# Mutations in a minibinder against a cytochrome oxidase copper A domain

An isoleucine in a cysteine-containing loop marked the site addressed on the target, a cytochrome oxidase subunit II copper A binding domain-containing protein from Acidobacteriota. The starting design was a helical minibinder of 94 residues. All structures and binding effects reported here were computed, and none was measured.

Target sequence: MRKTIFFTFLGLLSLAEALGCRSGATEHIKVTMKKYSFDPAVIRVKSGDTVELEVSSADVQHGFSVPRLGIKEPVQPGTPAKITFKAPAKGEYGIECSVICGPHHEDMQAKLVVE

Starting binder sequence: SFVQEINDFQSRYSRQFRRYMRPRRRKLREYEEKLKSGKISEEEYEEARRPYEIIKEIFYIEAKILILEKLIRAIREGRPSPSEIRQVIPILLQ

The predicted pose of the binder on its target:
């Protein structure tokens, strides 16, 4: 009796997911890093979308990092970094500079807001 | 790779420093509120802020010293390629 209910429930859940889920869109976002900020400082994306970031530096070497997502990429002046990821569950994810770029390096923070 | 080692070090060190500075930044925000409300002068605010700024400068200098030590040790061990050295040197000079 429980095995039959489990199988039926699992089948219905799978069908509902197939009918209700569209492939996520691809979001293209440009980010500029400089001493000591990100532009934009808030990046808004939809959960499940493929996010393609183009991250450039306006001055010195920086690092684009989203620790909760395991993202860490150096960003050289003159050579934008391309970063691709699947937008995770809804929430706020900290963005920080991972290269020590100057005395105010610790102030260099932004947010990834997943809606 | 050696470049990844330096990047990992910078991330860990930066997060430790941010954690260290969090209560100090919170304290400084209290002084900012007093300045806005007229309870302290600009001179009193700057006196409170000065140690915070000095600590940031010391942290930055220490970080570069530690990266340089890692680079020197790695070079003596024959580990980094010329390309890896070229990627790390700008971090020390910026």
């Amino acid at each position: 009796m429980r095995k039959t209910i489990f199988f039926t429930f699992l089948g219905l859940l799978s069908l509902a997911e197939a009918l209700g889920c569209r492939s996520g869109a691809t979001e293209h976002i440009k980010v500029t890093m400089k001493k000591y900020s990100f532009d934009p400082a808030v990046i808004r994306v939809k959960s499940g979308d493929t996010v393609e970031l183009e991250v450039s530096s306006a001055d010195v070497q920086h690092g684009f990092s989203v620790p909760r997502l395991g993202i860490k990429e150096p960003v050289q002046p003159g050579t934008p970094a391309k970063i691709t990821f699947k937008a995770p569950a809804k929430g706020e994810y900290g963005i920080e500079c991972s290269v020590i770029c100057g005395p105010h390096h610790e102030d260099m923070q932004a947010k990834l807001v997943v809606e | 790779s050696f470049v990844q080692e330096i990047n990992d070090f910078q991330s860990r060190y930066s997060r430790q420093f941010r954690r260290y500075m969090r209560p100090r930044r919170r304290k400084l925000r209290e002084y900012e509120e007093k300045l806005k409300s007229g309870k302290i002068s600009e001179e009193e605010y700057e006196e409170a802020r000065r140690p915070y700024e000095i600590i940031k400068e010391i942290f930055y200098i220490e970080a570069k010293i530690l990266i340089l030590e890692k680079l020197i040790r790695a070079i003596r061990e024959g580990r980094p390629s010329p390309s890896e050295i070229r990627q790390v040197i700008p971090i020390l000079l910026q």

That isoleucine, target I100, initially lay against binder Q10, Y13, Y60 and A63. Elsewhere, basic binder residues met the target's acidic E96, E106 and D107, while the binder's C-terminus reached target V60 and Q61. Each variant was built on and compared with the reference, the best design up to that point.

## N7L, S11A, R12E and P80A

In helix 1, binder N7 grazed target K72, P74 and S98, and S11 grazed K72 and S98. R12 and the loop residue P80 made no lasting target contact. Versus the starting design, this variant was predicted to bind better, and it became the reference.

L7 rested against target P74, A11 remained marginal, and E12 and A80 stayed out of contact. Binder F59 also reached target I100. Leucine plausibly suited the nonpolar proline ring, but no single mutation could be credited.

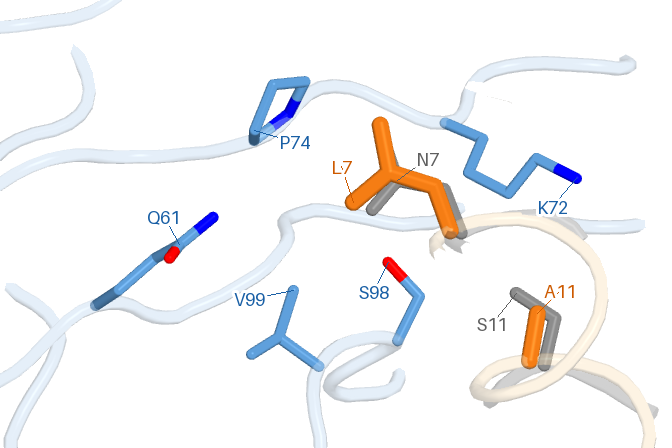
Binder mutations N7L and S11A near target K72, P74 and S98, with old side chains in gray, new ones in orange and target residues in blue. Each close-up shows one of several predicted models, with close polar atoms joined by dashes; the text goes by what most predictions agree on, which may be fewer bonds.

## A63G

Binder A63, in helix 2, lay against target I100. Owing to A63G, the modelled complex strengthened, and the mutation was carried forward.

G63 only brushed I100, while binder Y13 regained contact with that residue and F59 lost it. Removing the methyl group may have given the isoleucine room to settle among its neighbors.

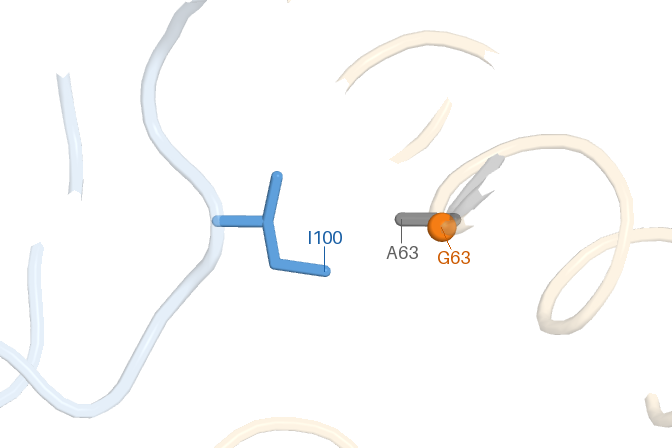
Binder mutation A63G beside target I100.

## K56S

Binder K56, in helix 2, formed salt bridges with target E106 and D107. Our calculations indicated that K56S disfavored complex formation, so lysine was retained.

S56 merely skimmed target P103 and E106. A new hydrogen bond from binder E53 to target H104 apparently could not replace a long, positive side chain at this acidic patch.

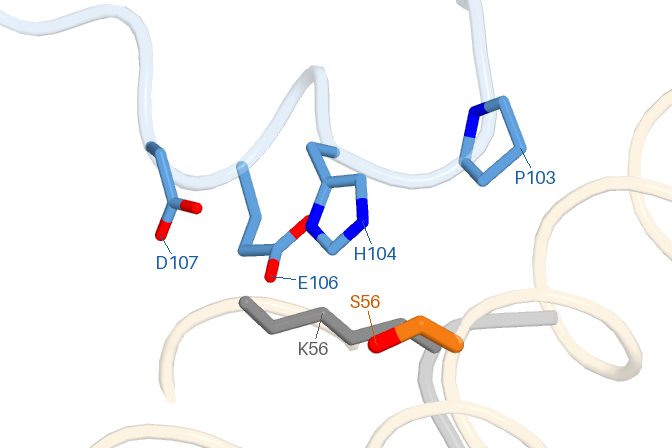
Binder mutation K56S with target P103, H104, E106 and D107.

## Q94E

The binder's terminal Q94 contacted target V60 and Q61 and hydrogen-bonded to the backbone of Q61 and I100. Against the reference, Q94E was predicted to give a much poorer binder and was discarded.

E94 kept the V60 contact and gained a salt bridge with target K35, but lost the backbone bonds, and binder I91 left Q61. Glutamate lacks glutamine's amide donor, which probably mattered more than the added ion pair.

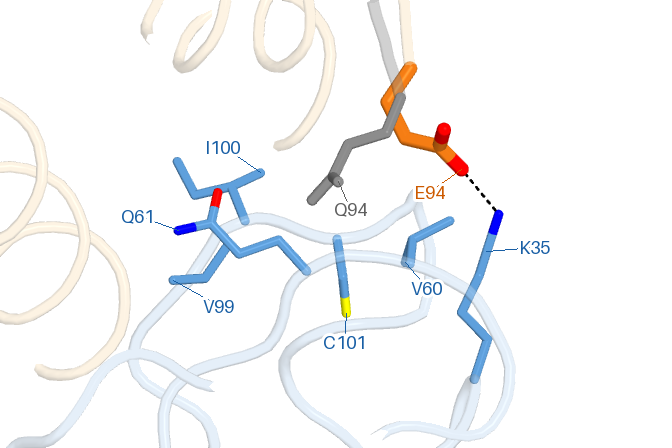
Binder mutation Q94E with target K35, V60, Q61 and I100.

## L7V

Binder L7 rested against target P74. With L7V, the binder's predicted hold on the target loosened, and leucine stayed.

V7 touched both K72 and P74, and binder A11, Y52 and K56 gained contacts, so the contacts did not explain the decline. Valine's lower helix propensity may have contributed.

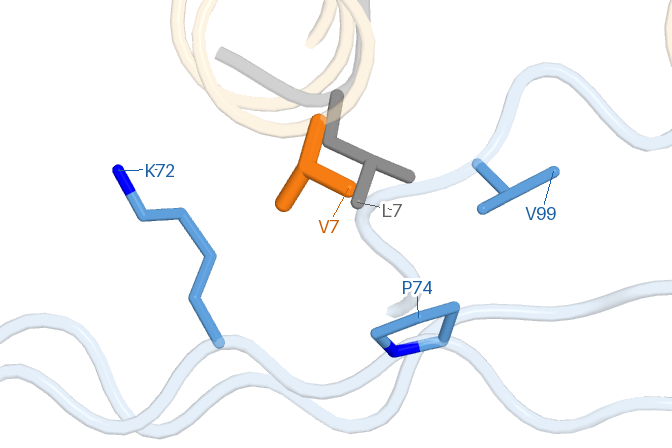
Binder mutation L7V near target K72 and P74.

## G63K

Binder G63 lay at the edge of contact with target I100. When G63K was introduced, predicted affinity fell sharply, and glycine was kept.

The variant could not be placed reliably on the target, leaving its contacts unknown. Together with glycine's advantage over alanine, this suggested little room for a side chain here.

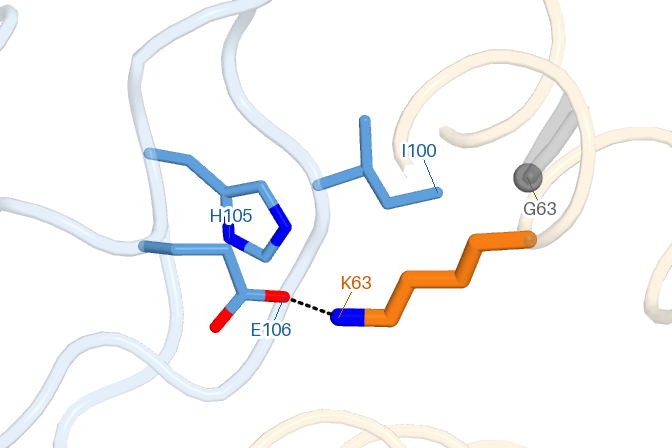
Binder mutation G63K with target I100, H105 and E106.

## F17V

Binder F17, in helix 1, leaned on target E106. Versus the reference, F17V was predicted to bind better, and it was adopted.

V17 still touched E106, while binder R25 lost its salt bridge to that residue. The contacts offered no clear explanation, although a smaller side chain might have crowded the charged patch less.

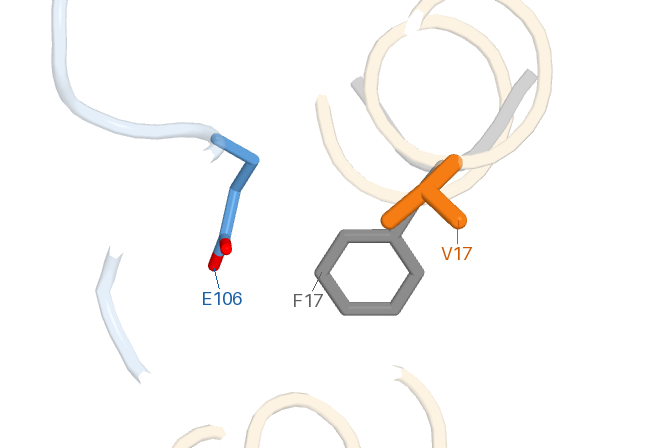
Binder mutation F17V beside target E106.

## Q94K

Binder Q94 still touched target V60 and Q61 and bonded to the backbone of Q61 and I100. Owing to Q94K, the modelled complex weakened greatly, and the reference stood.

K94 retained only the I100 bond. Binder I91 again left Q61, although A11 gained a backbone hydrogen bond with target S98. Since both charged replacements fared badly, the neutral amide appeared best suited to bridging the two target loops.

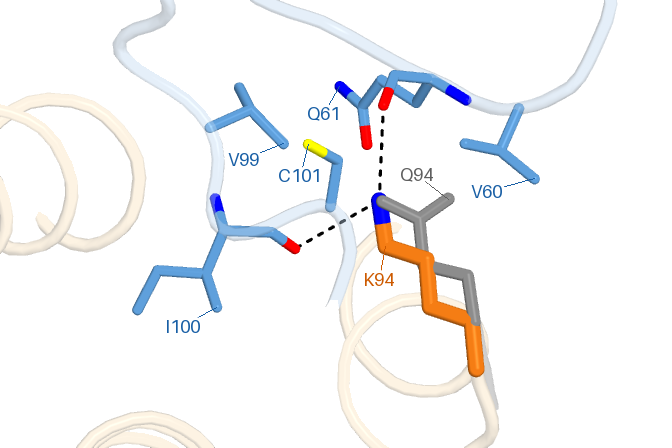
Binder mutation Q94K with target V60, Q61 and I100.

## Y60E

Binder Y60, in helix 2, covered target I100, G102 and P103. Our calculations indicated that Y60E strongly disfavored complex formation, and it was dropped.

E60 reached G102 and P103 but no longer I100. The cost probably came from exchanging a broad aromatic ring for a charge against a largely nonpolar surface.

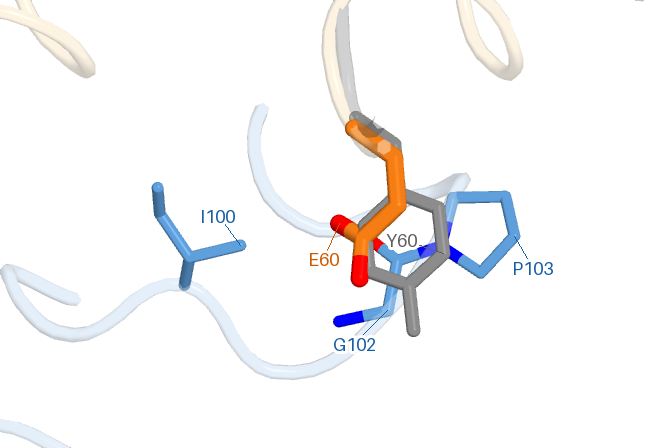
Binder mutation Y60E with target I100, G102 and P103.

## M21R

Binder M21, in helix 1, made glancing contact with target E106. Against the reference, M21R was predicted to yield a poorer binder, so methionine remained.

R21 formed salt bridges with E106 and D107, but binder K56 no longer lay against E106. The arginine may have competed with basic residues already serving this patch.

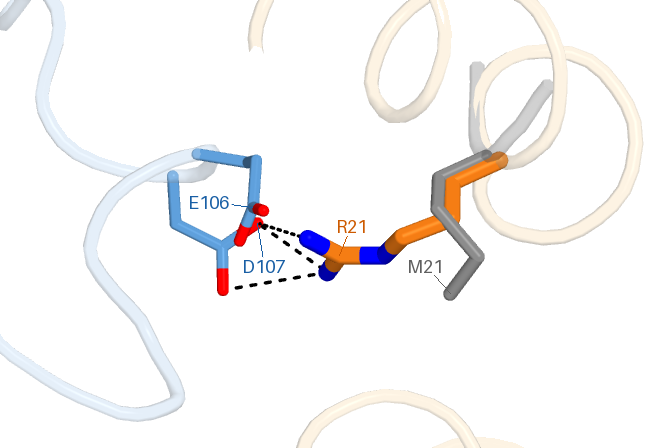
Binder mutation M21R with target E106 and D107.

## L7M, D8S, E53F and K56L

Binder L7 touched target P74, D8 paired with K72, and E53 grazed H104. K56 contacted and hydrogen-bonded to H104 and formed salt bridges with E106 and D107. With these mutations, the predicted hold on the target loosened greatly, and none was kept.

No dependable binding arrangement emerged. Removing the charges of D8 and K56 was a plausible cause, in line with K56S, but the individual effects could not be separated.

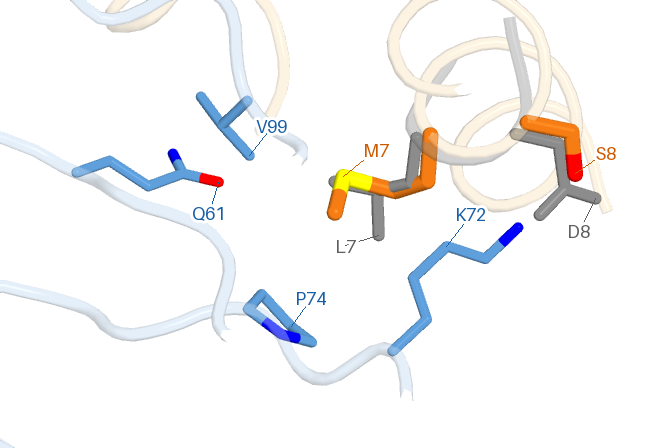
Binder mutations L7M and D8S near target K72 and P74.

## I91L

Binder I91, in helix 3, sat against target Q61. When leucine was put in its place, predicted affinity rose, and the variant became the reference.

L91 kept that contact. Hydrogen bonds appeared from binder Y52 to target E106, from K64 to the I100 backbone, and between the backbones of A11 and S98. Leucine's different branching may have let the whole binder seat more favorably.

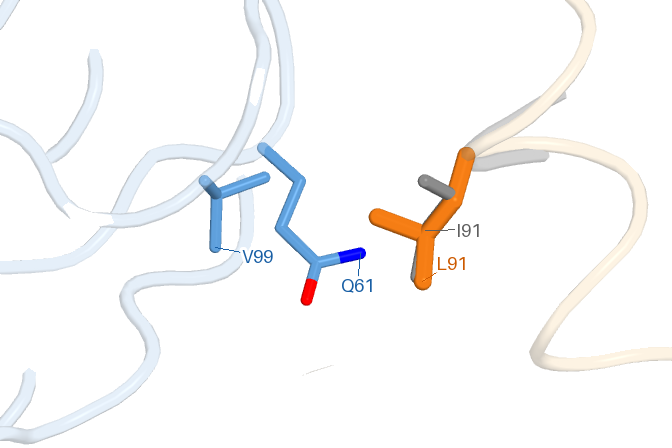
Binder mutation I91L near target Q61 and V99.

## Q10N

Binder Q10, in helix 1, lay against target V99 and I100 and hydrogen-bonded to the I100 backbone. Versus the reference, Q10N was predicted to bind worse and was set aside.

N10 preserved these interactions and binder V17 touched E106, but K64 lost its bond to I100. The shorter amide may have kept its own contacts by shifting the surrounding fit.

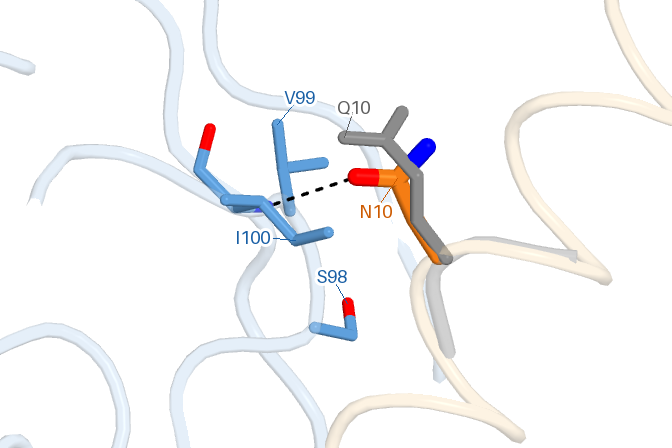
Binder mutation Q10N with target S98, V99 and I100.

## K64L

Binder K64, in helix 2, donated a hydrogen bond to the backbone of target I100. Owing to K64L, the modelled complex weakened, and lysine was retained.

L64 scarcely reached I100, and binder Q94 exchanged its interactions with target Q61 for contact with C101. This position seemed to need a long donor more than additional hydrophobic surface.

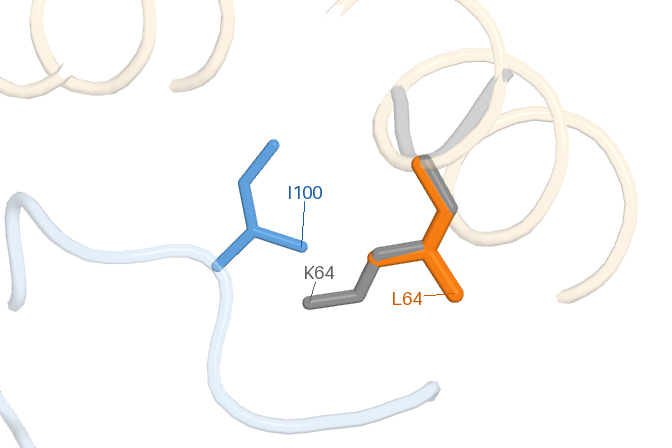
Binder mutation K64L beside target I100.

## A11L

Binder A11 touched target K72 and shared a backbone hydrogen bond with S98. Our calculations indicated that A11L strongly disfavored complex formation, so alanine stayed.

L11 pressed against K72 and S98 without the backbone bond. Binder V17 gained contact with target E106, but M21 and Y52 lost theirs, and K64 lost its I100 bond. The larger side chain probably wedged helix 1 away from a close approach.

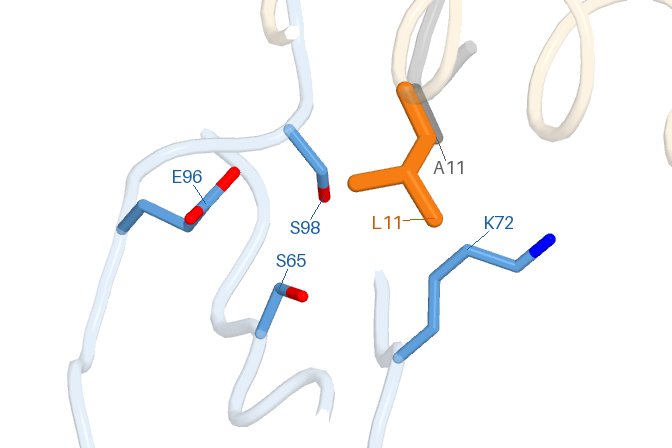
Binder mutation A11L with target K72, E96 and S98.

## Y13L

Binder Y13, in helix 1, flanked target I100. Against the reference, Y13L was predicted to give a far poorer binder and was not adopted.

L13 still touched I100, and binder S14 and K56 gained bonds to the target backbone. However, K56 lost its H104 bond and D107 salt bridge, Y52 lost its E106 bond, and binder E53 approached the like-charged E106. The aromatic ring may therefore have helped orient the wider interface.

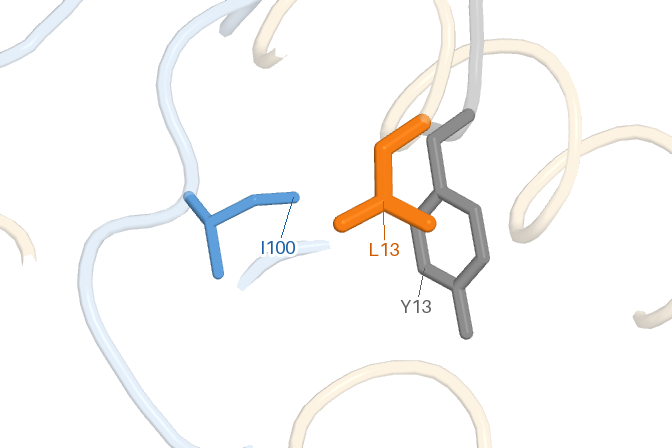
Binder mutation Y13L beside target I100.

## The resulting design

The best design overall was the I91L variant, which also carried N7L, S11A, R12E, F17V, A63G and P80A. It was predicted to bind far better than the starting design, with a confidently modelled interface.

Final binder sequence: SFVQEILDFQAEYSRQVRRYMRPRRRKLREYEEKLKSGKISEEEYEEARRPYEIIKEIFYIEGKILILEKLIRAIREGRASPSEIRQVIPLLLQ

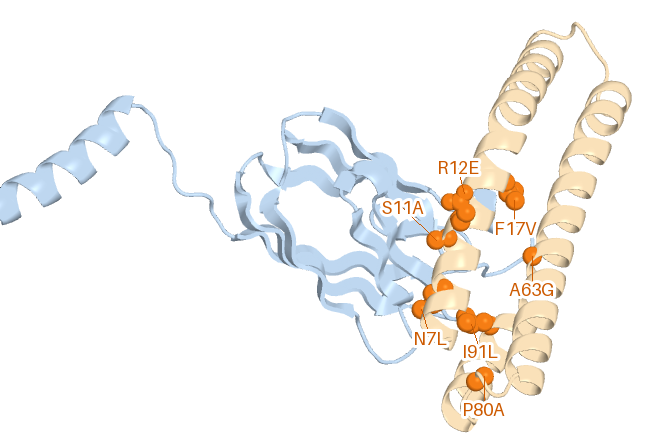
The final complex, with the target in pale blue, the binder in pale orange and side chains that differ from the start as orange spheres.

## What the predictions favored at this site

Around target I100, the predictions favored aromatic binder residues at 13 and 60, glycine at 63, and the long donors Q10 and K64 for the loop backbone. Near target K72, P74 and S98, they favored leucine over valine at 7 and a small residue at 11. Neutral Q94, supported by L91, best served target V60 and Q61.

The target's acidic patch was met by binder R18, R25 and K56, with valine preferred to phenylalanine at neighboring position 17. Binder D8 paired with target K72 and S14 bonded to H105, although D8, S14, R18 and R25 were never varied individually.

The predictions argued against bulk at binder positions 11 and 63, replacing the rings at 13 and 60, shortening K56, and adding side-chain charge at 21, 60 or 94. New salt bridges brought no predicted gain where they displaced existing contacts.